# A minibinder against a Kocuria nucleoside deaminase

The target, a nucleoside deaminase from Kocuria: MTENPLTDAETALLRRSVEIAAAAREAGNHPFGALVADEYGEIVAEAGNHALPPDGDPTQHAELRAVAAAVRAIGPERMRRATLFTSAEPCAMCTGAAYWTGVGRIVYGLAESSLLALTGAHEQNPTLDLPCREVLRHGQREIAVLGPRLEDEAARVHEGYWV

The starting binder, 78 residues long: DEELEEVLRAVIRDEGFRNVEILEIERISIKQRRRGRPVEVDIYKVKFRDLDTGEVESAFITDEQVERMRRRLRREQQ

Here is the predicted structure of the unmutated complex.
Amino acid sequence: MTENPLTDAETALLRRSVEIAAAAREAGNHPFGALVADEYGEIVAEAGNHALPPDGDPTQHAELRAVAAAVRAIGPERMRRATLFTSAEPCAMCTGAAYWTGVGRIVYGLAESSLLALTGAHEQNPTLDLPCREVLRHGQREIAVLGPRLEDEAARVHEGYWV
Amino acid sequence: DEELEEVLRAVIRDEGFRNVEILEIERISIKQRRRGRPVEVDIYKVKFRDLDTGEVESAFITDEQVERMRRRLRREQQ
């Protein structure tokens, strides 16, 4: 749902996920970044995309890595009150990771439709055409989803990358 | 073009923004790679205000999305 504005603190956290995306790009990975913040707004895990060789594999998306690290750091009870902030709308795989790790809320920057418009179905970034809200609708608990937000800023990390 | 604005508002509404005011429509040229071949495509960059939250956001929208929505809206008016 996109009806409630983000607080200044939440906006700063989302912007931080975009900064992580930029760092992932600088390191030679796809430009995606994510973090998990607890109920007090404290970052408990950060991750960028790490999908490219030699050290990565295609499942190492920023969101998946962030929620996996977060649940190990703070446990499943605290995850229910935590928020995943991510630079782009999570794919079905990452949405599943958020579901199984128990995060209570997802806030994303760049919509997948906007990303597709910018990338044109690039070979290294295929989409499943299965929105995160649709994935979560089949779940057994409620996870709040806010986004897209900060799309202009979130889009800039992709400029010139998918050519 | 008022028809284009109506179509773009409808596309943005499908993205979850129920009440919006279009602030700017920009036609931008971007470079992509499709099936291993370089291409240059034009897309819309739309700046808008979400009237429910007051936030200003942007969306990137393709010609295919616009044409699909244009056809949908014409059918709904029949």
């Amino acid at each position: 749902m996109t009806e409630n504005p983000l607080t200044d603190a939440e906006t700063a956290l989302l912007r931080r996920s975009v900064e992580i995306a930029a760092a992932a790009r600088e390191a030679g990975n796809h430009p995606f970044g994510a973090l998990v913040a607890d109920e007090y707004g404290e970052i408990v895990a950060e991750a960028g995309n790490h999908a490219l060789p030699p050290d990565g594999d295609p499942t190492q998306h920023a969101e998946l890595r962030a929620v996996a690290a977060a649940v190990r750091a703070i446990g499943p009870e605290r995850m229910r009150r935590a928020t995943l902030f991510t630079s782009a709308e999570p794919c079905a795989m990452c949405t599943g990771a958020a579901y199984w790790t128990g995060v209570g809320r997802i806030v994303y920057g760049l919509a997948e439709s906007s990303l597709l418009a910018l990338t044109g179905a690039h070979e290294q970034n295929p989409t499943l055409d299965l929105p995160c809200r649709e994935v979560l609708r089949h779940g057994q608990r409620e996870i709040a989803v806010l986004g897209p937000r900060l799309e202009d800023e979130a889009a800039r990390v992709h400029e010139g990358y998918w050519v | 073009d008022e028809e284009l604005e109506e179509v773009l508002r409808a596309v943005i509404r499908d993205e979850g923004f129920r009440n919006v005011e279009i602030l700017e429509i920009e036609r931008i040229s971007i470079k992509q790679r499709r099936r291993g071949r370089p291409v240059e495509v034009d897309i819309y960059k739309v700046k808008f205000r979400d009237l429910d939250t007051g936030e200003v956001e942007s969306a990137f929208i393709t010609d295919e999305q616009v044409e699909r929505m244009r056809r949908r809206l014409r059918r709904e008016q029949q």

The site includes a helix spanning target S113 to T119, a stretch from target P148 to A155 that bears both charges, and the two ends of the target chain. The binder meets it mainly with three strands. Every structure and binding outcome here comes from computation, and none from measurement.

Each variant is compared with the parent, the best design so far. Target residues are marked as such; all others belong to the binder.

## The strands and the target helix

The first variant is I30->V/K45->R. In strand 1, I30 rests on target L118, while K45 in strand 2 forms a salt bridge with target D152. Predicted binding is stronger, and this becomes the parent. Both contacts persist, and I43 now also reaches target L118. The smaller valine may let the strands settle closer, although arginine could equally contribute.

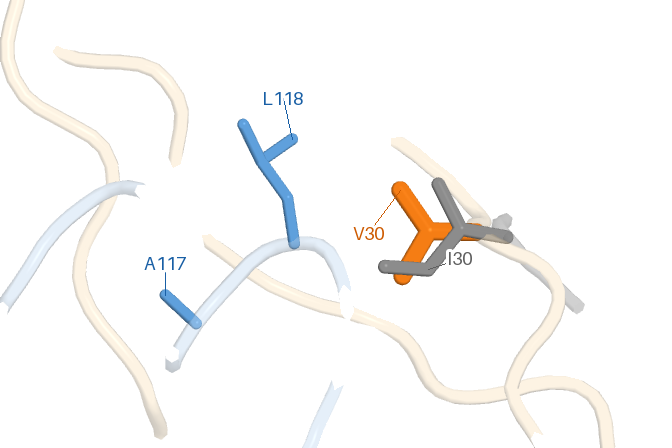
I30->V beside target A117 and L118, with the old side chain gray, the new one orange and target residues blue. Each close-up shows one of several predicted models, with close polar atoms joined by dashes; the text counts only contacts that most of the models share.

K31->R/R33->Y alters strand 1, where K31 grazes target L118 and V163, and R33 hydrogen-bonds to the backbone of target V163. The calculation disfavors the pair. R31 lies against target V163, while Y33 meets target H122 and makes a backbone hydrogen bond with target T119. These contacts do not readily explain the loss.

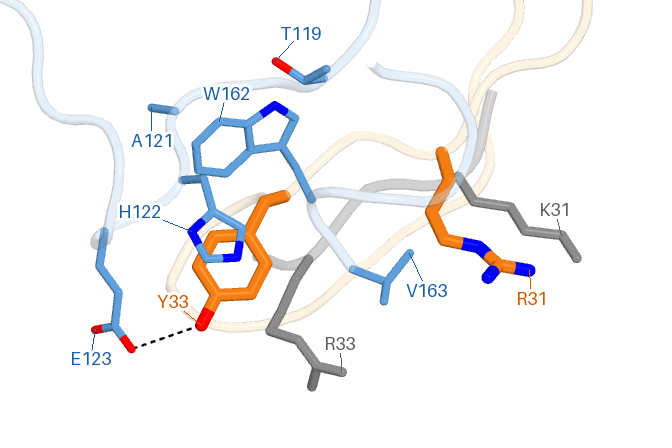
R33->Y and K31->R near target T119, H122, W162 and V163.

I43->P/F60->A replaces two hydrophobic residues. I43 covers target A117 and L118; F60, in strand 3, contacts target S114, L118 and A155. Predicted binding is far weaker, and the binder cannot be placed reliably. Proline probably disturbs strand 2, and alanine removes a broad nonpolar surface; either might suffice.

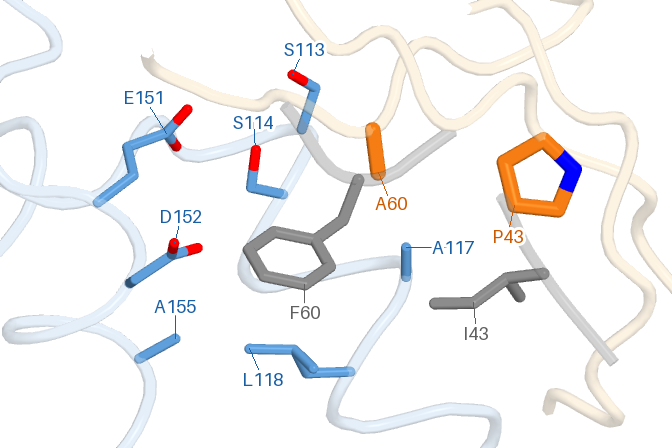
F60->A and I43->P with target S114, A117, L118 and A155.

In E15->M/A59->S, the glutamate of helix 1 starts out hydrogen-bonded to target S113, and the alanine of strand 3 only brushes target S114 and E151. The variant is predicted to destabilize the complex greatly. The binder adopts a different pose, with M15 against target G147 and P148, suggesting that a polar side chain here helps set the orientation.

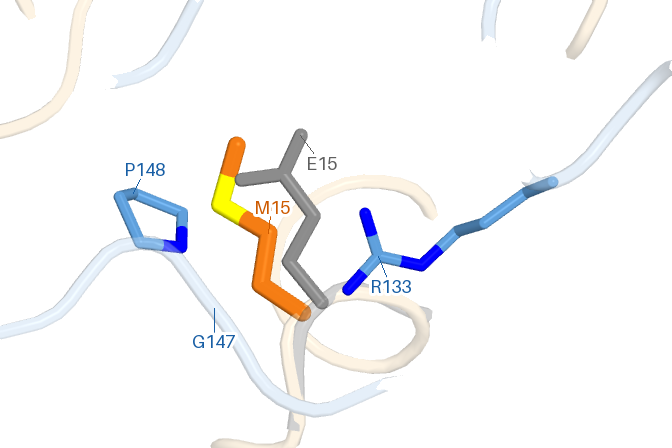
E15->M near target R133, G147 and P148, with the old binder laid onto the new pose.

## Polar contacts across the site

Q32->D/E57->A changes two residues that hydrogen-bond to exposed backbone, Q32 at target A117 and E57 at target L150. The calculation strongly disfavors it and finds no dependable pose. Aspartate is shorter than glutamine and lacks its hydrogen-bond donor, while alanine has no polar side chain, so both links are plausibly lost.

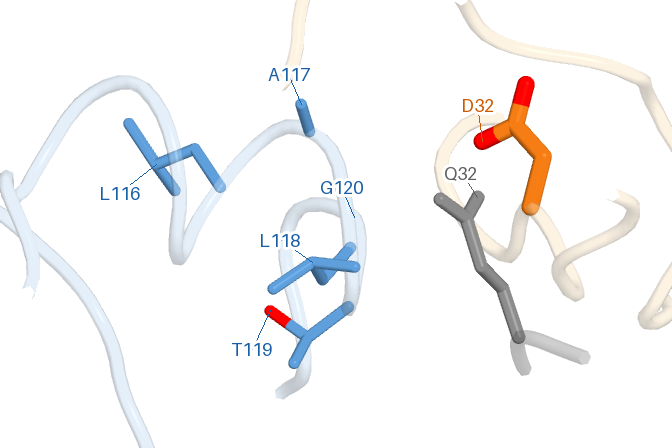
Q32->D beside target A117 to G120, with the variant laid onto the parent's pose.

E55->R/S58->T acts on strand 3. E55 pairs with target R149, touches target P5 and bonds to the backbone of target L6; S58 hydrogen-bonds to target D152. Predicted binding is much weaker. R55 makes only glancing contacts, T58 touches the aspartate without bonding, and F60 loses its backbone bond to target S114. Repulsion from target R149 and the lost serine bond are both plausible causes.

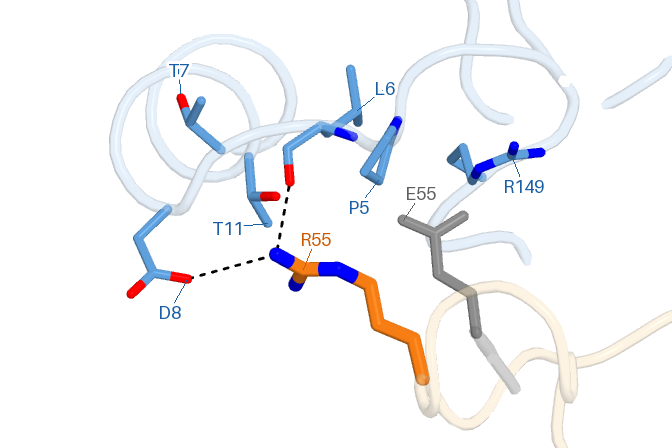
E55->R among target P5, L6, T11 and R149.

E5->R/E15->R reverses two charges in helix 1, where E5 has no steady partner and E15 bonds to target S113. The pair is predicted to stabilize the complex and is carried forward. R15 hydrogen-bonds to both target S113 and S114, and Q65 gains a bond to the backbone of target S113. Arginine's reach and multiple donors probably suit these serines, though a contribution from R5, still without steady contact, cannot be excluded.

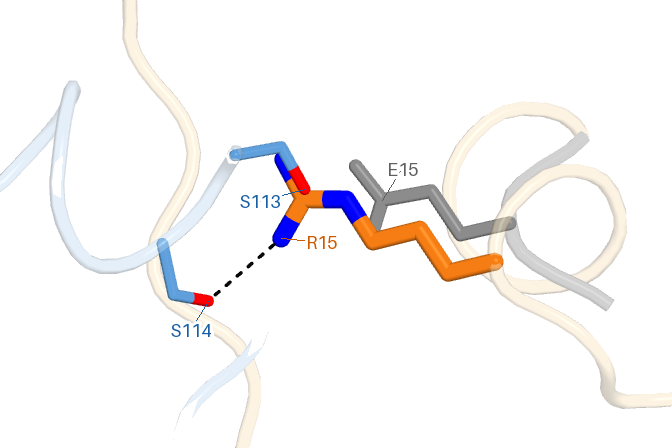
E15->R beside target S113 and S114.

A59->S/T62->S introduces two serines. A59 lies at the fringe of target S114 and E151, and T62, in a loop, leans on target A117. The calculation favors this variant, which becomes the parent. Both serines keep much the same contacts, while F60 extends to target D152. A small adjustment around the aromatic ring may explain the gain.

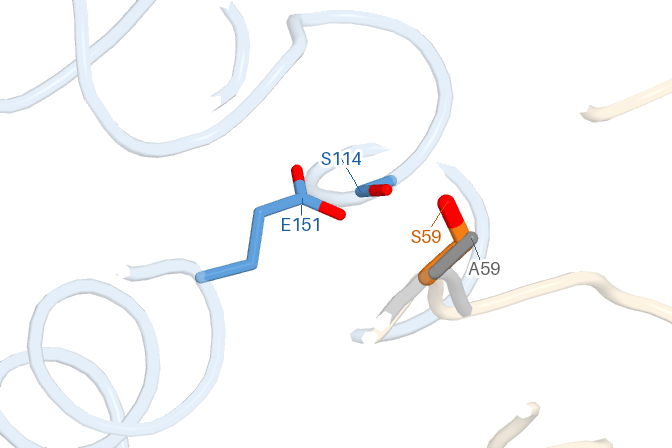
A59->S near target S114 and E151.

Q32->W/E55->Q replaces the glutamine bonded to the backbone of target A117 and L118, along with the glutamate paired with target R149. Predicted binding falls steeply. W32 keeps a bond to target L118 but reaches target A155, H158 and E159, and Q55 moves to target N4. The pose shifts, disrupting contacts of R15, F17 and R33, perhaps to accommodate the bulky indole.

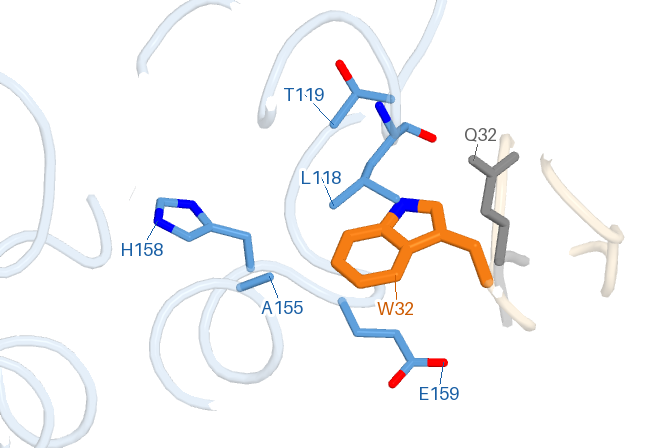
Q32->W with target L118, A155, H158 and E159, the old binder laid onto the new pose.

R15->Y/D52->Y exchanges the arginine bridging target S113 and S114 and a loop aspartate with no regular partner. This variant is heavily disfavored by the calculation. Y15 retains the bond to target S113 but turns toward target A111 and P148, while Y52 touches target T2. The bonds from position 15 to target S114 and from Q65 to target S113 vanish, which likely contributes.

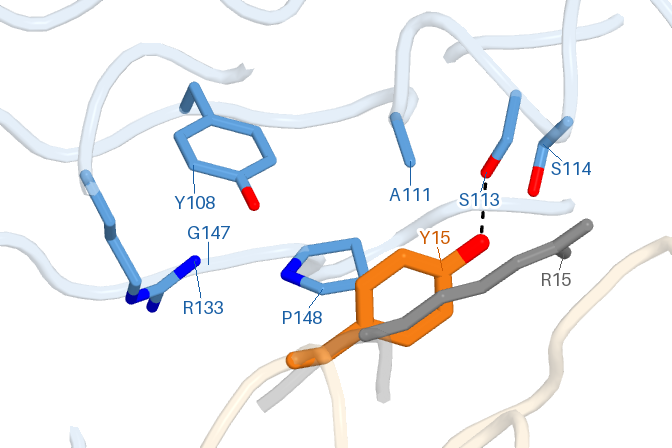
R15->Y among target A111, S113, S114, R133 and P148.

In E57->R/S62->T, the glutamate initially lies along target R149 and bonds to the backbone of target L150, and the serine touches target A117. Predicted binding is weaker. R57 gains a salt bridge to target E151 but sits close to the like charge of target R149, and V30 and E55 lose contacts. The new bridge may not repay this disturbance, and restoring T62 may also cost something.

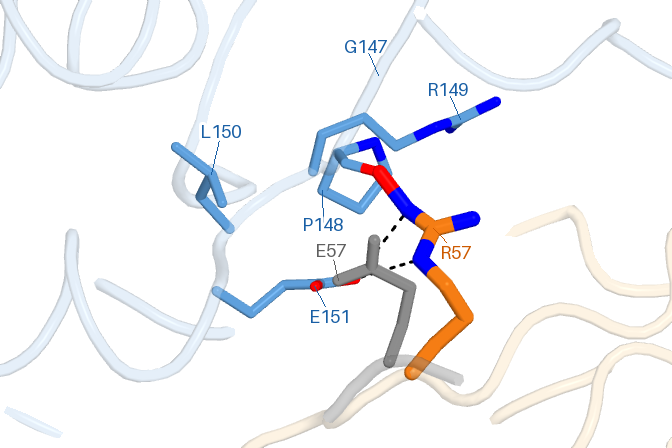
E57->R beside target P148, R149, L150 and E151.

D50->N/Q65->V alters a strand 2 aspartate without steady contact and the helix 2 glutamine bonded to the backbone of target S113. The substitutions are predicted to destabilize the complex. Neither new residue engages the target consistently, although S59 gains a bond to target E151. Valine's inability to replace the glutamine's hydrogen bond is the simplest explanation.

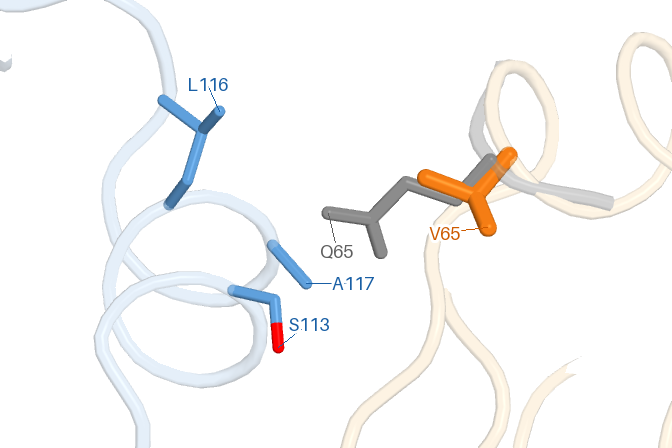
Q65->V near target S113, L116 and A117.

## The target's chain ends and the central strands

R18->Y/R33->M removes two arginines: R18, in a loop, skims target M1, and R33 bonds to the backbone of target V163. Predicted binding is essentially unchanged, so the parent stays. Y18 rests on target M1, and M33 on target H122 and V163. Nonpolar contact may offset the lost bond, or that bond may matter little.

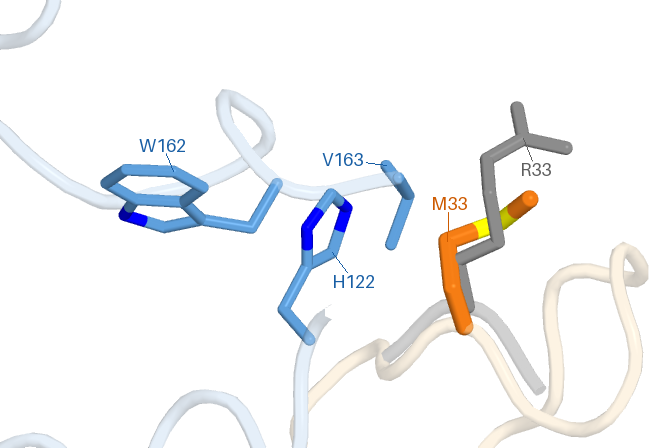
R33->M with target H122, W162 and V163.

I43->Y/S58->D changes the isoleucine over target A117 and L118 and the serine bonded to target D152. A large destabilization is predicted, with no trustworthy placement of the binder. Tyrosine may crowd the target helix, and aspartate would face another negative charge, but their effects cannot be separated.

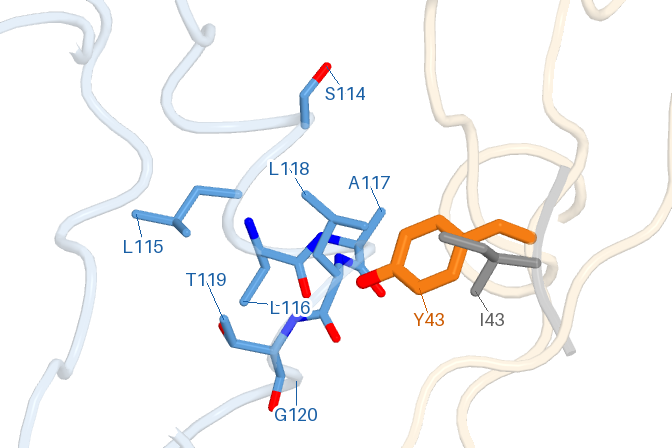
I43->Y near target S114, A117 and L118, with the variant laid onto the parent's pose.

R33->Y/E55->S replaces the partner of target V163 and the glutamate that engages target P5, L6 and R149. The calculation shows no clear preference, and the parent is retained. Y33 lies against target W162 and V163, S55 has no steady contact, and E57 takes over the salt bridge to target R149, possibly compensating. Tolerance of Y33 here suggests that K31->R contributed to the earlier loss, though the parents differ.

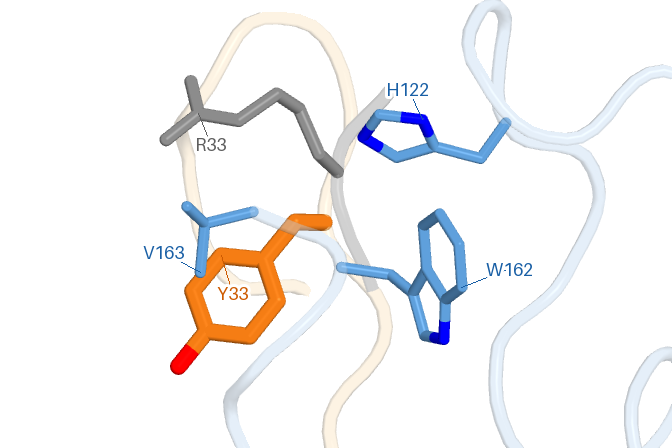
R33->Y with target H122, W162 and V163.

## Along strand 3

E57->L/F60->M changes the glutamate bonded to target L150 and the ring spanning target S114, L118, E151, D152 and A155. Predicted binding weakens. L57 only grazes target R149, and M60 no longer reaches target D152 or A155. New bonds from S59 to target S114 and E151 apparently cannot replace the ring's breadth, the glutamate's bond, or both.

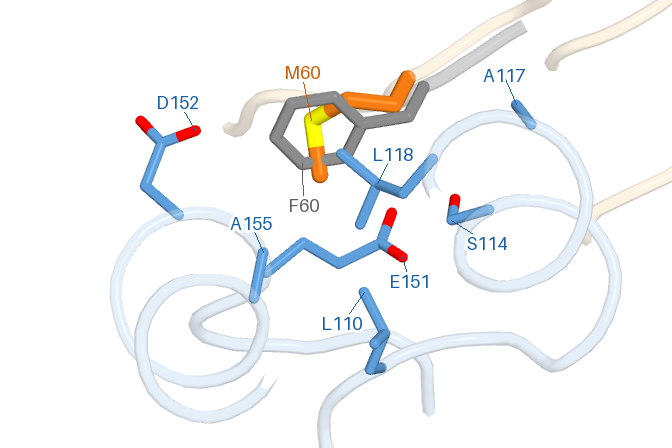
F60->M among target S114, L118, E151, D152 and A155.

R33->K/S58->Q exchanges the hydrogen-bond partners of target V163 and D152, respectively. The variant is disfavored by the calculation. K33 touches target H122 and V163, and Q58 touches target D152, but neither keeps its bond. Since position 33 tolerates other side chains, the loss of the small serine is the likelier cause.

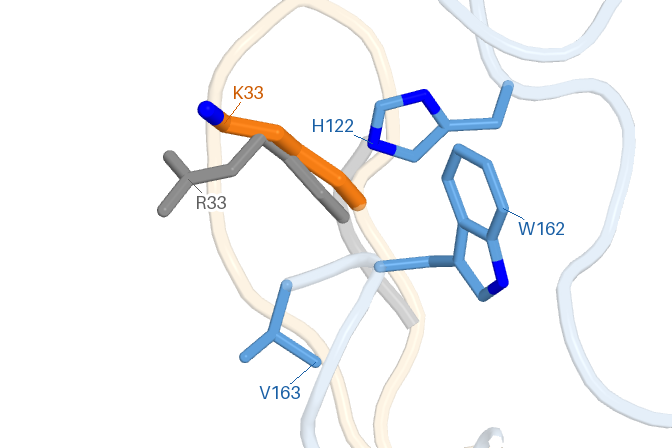
R33->K with target H122, W162 and V163.

E57->P/I61->E replaces the glutamate alongside target R149 and L150 and an isoleucine in marginal contact with target A117. Predicted binding is far weaker. P57 has no lasting contact, E61 remains marginal, R15 loses its bond to target S114, and F60 withdraws from target D152. Proline may distort strand 3, although the added charge could also contribute.

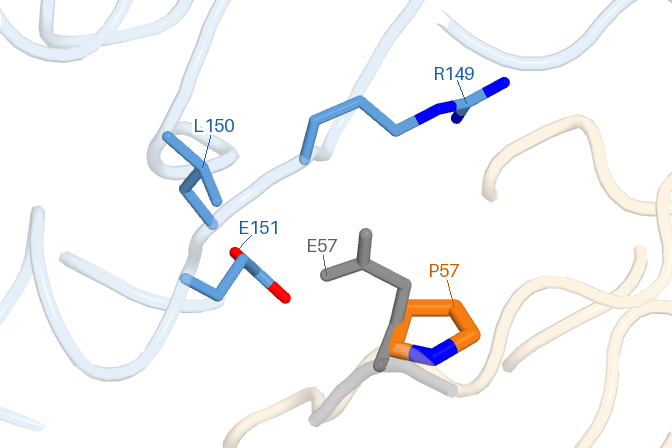
E57->P beside target R149, L150 and E151.

## The whole interface

The best design carries E5->R/E15->R/I30->V/K45->R/A59->S/T62->S. Its predicted binding is far stronger than that of the starting binder, and its interface is modelled with confidence.

Its sequence: DEELREVLRAVIRDRGFRNVEILEIERISVKQRRRGRPVEVDIYRVKFRDLDTGEVESSFISDEQVERMRRRLRREQQ

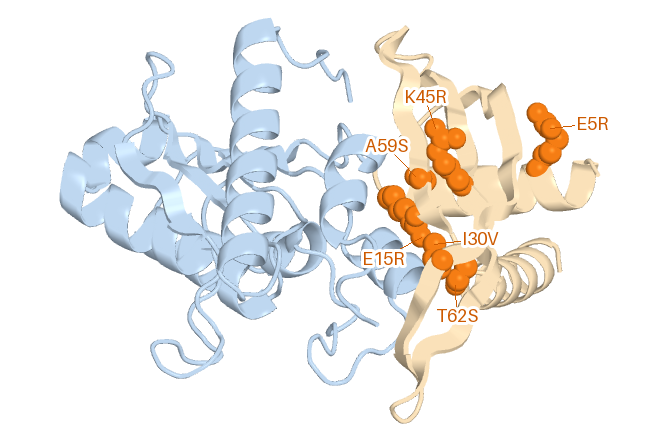
The final complex, with the target pale blue, the binder pale orange and side chains that differ from the start as orange spheres.

The predictions favor compact hydrophobic residues, V30 and I43, over target L118, with the broad ring of F60 beside them. Around this center they favor hydrogen-bond donors: R15 for target S113 and S114, and Q32 and Q65 for the backbone of the same helix. Target D152 is matched by R45 and the small hydroxyl-bearing S58, while target R149 appears to want an acid nearby, with E57 retained in every favored design. Serines at positions 59 and 62 are favored together.

Position 33 is more permissive, and position 55 accepts serine in a variant where E57 supplies the salt bridge. Because the substitutions come in pairs, individual preferences remain inferences. With that caution, the predictions argue against proline in the strands, bulky aromatics at positions 15, 32 and 43, replacing S58 or F60, and placing like charges beside target R149 or D152.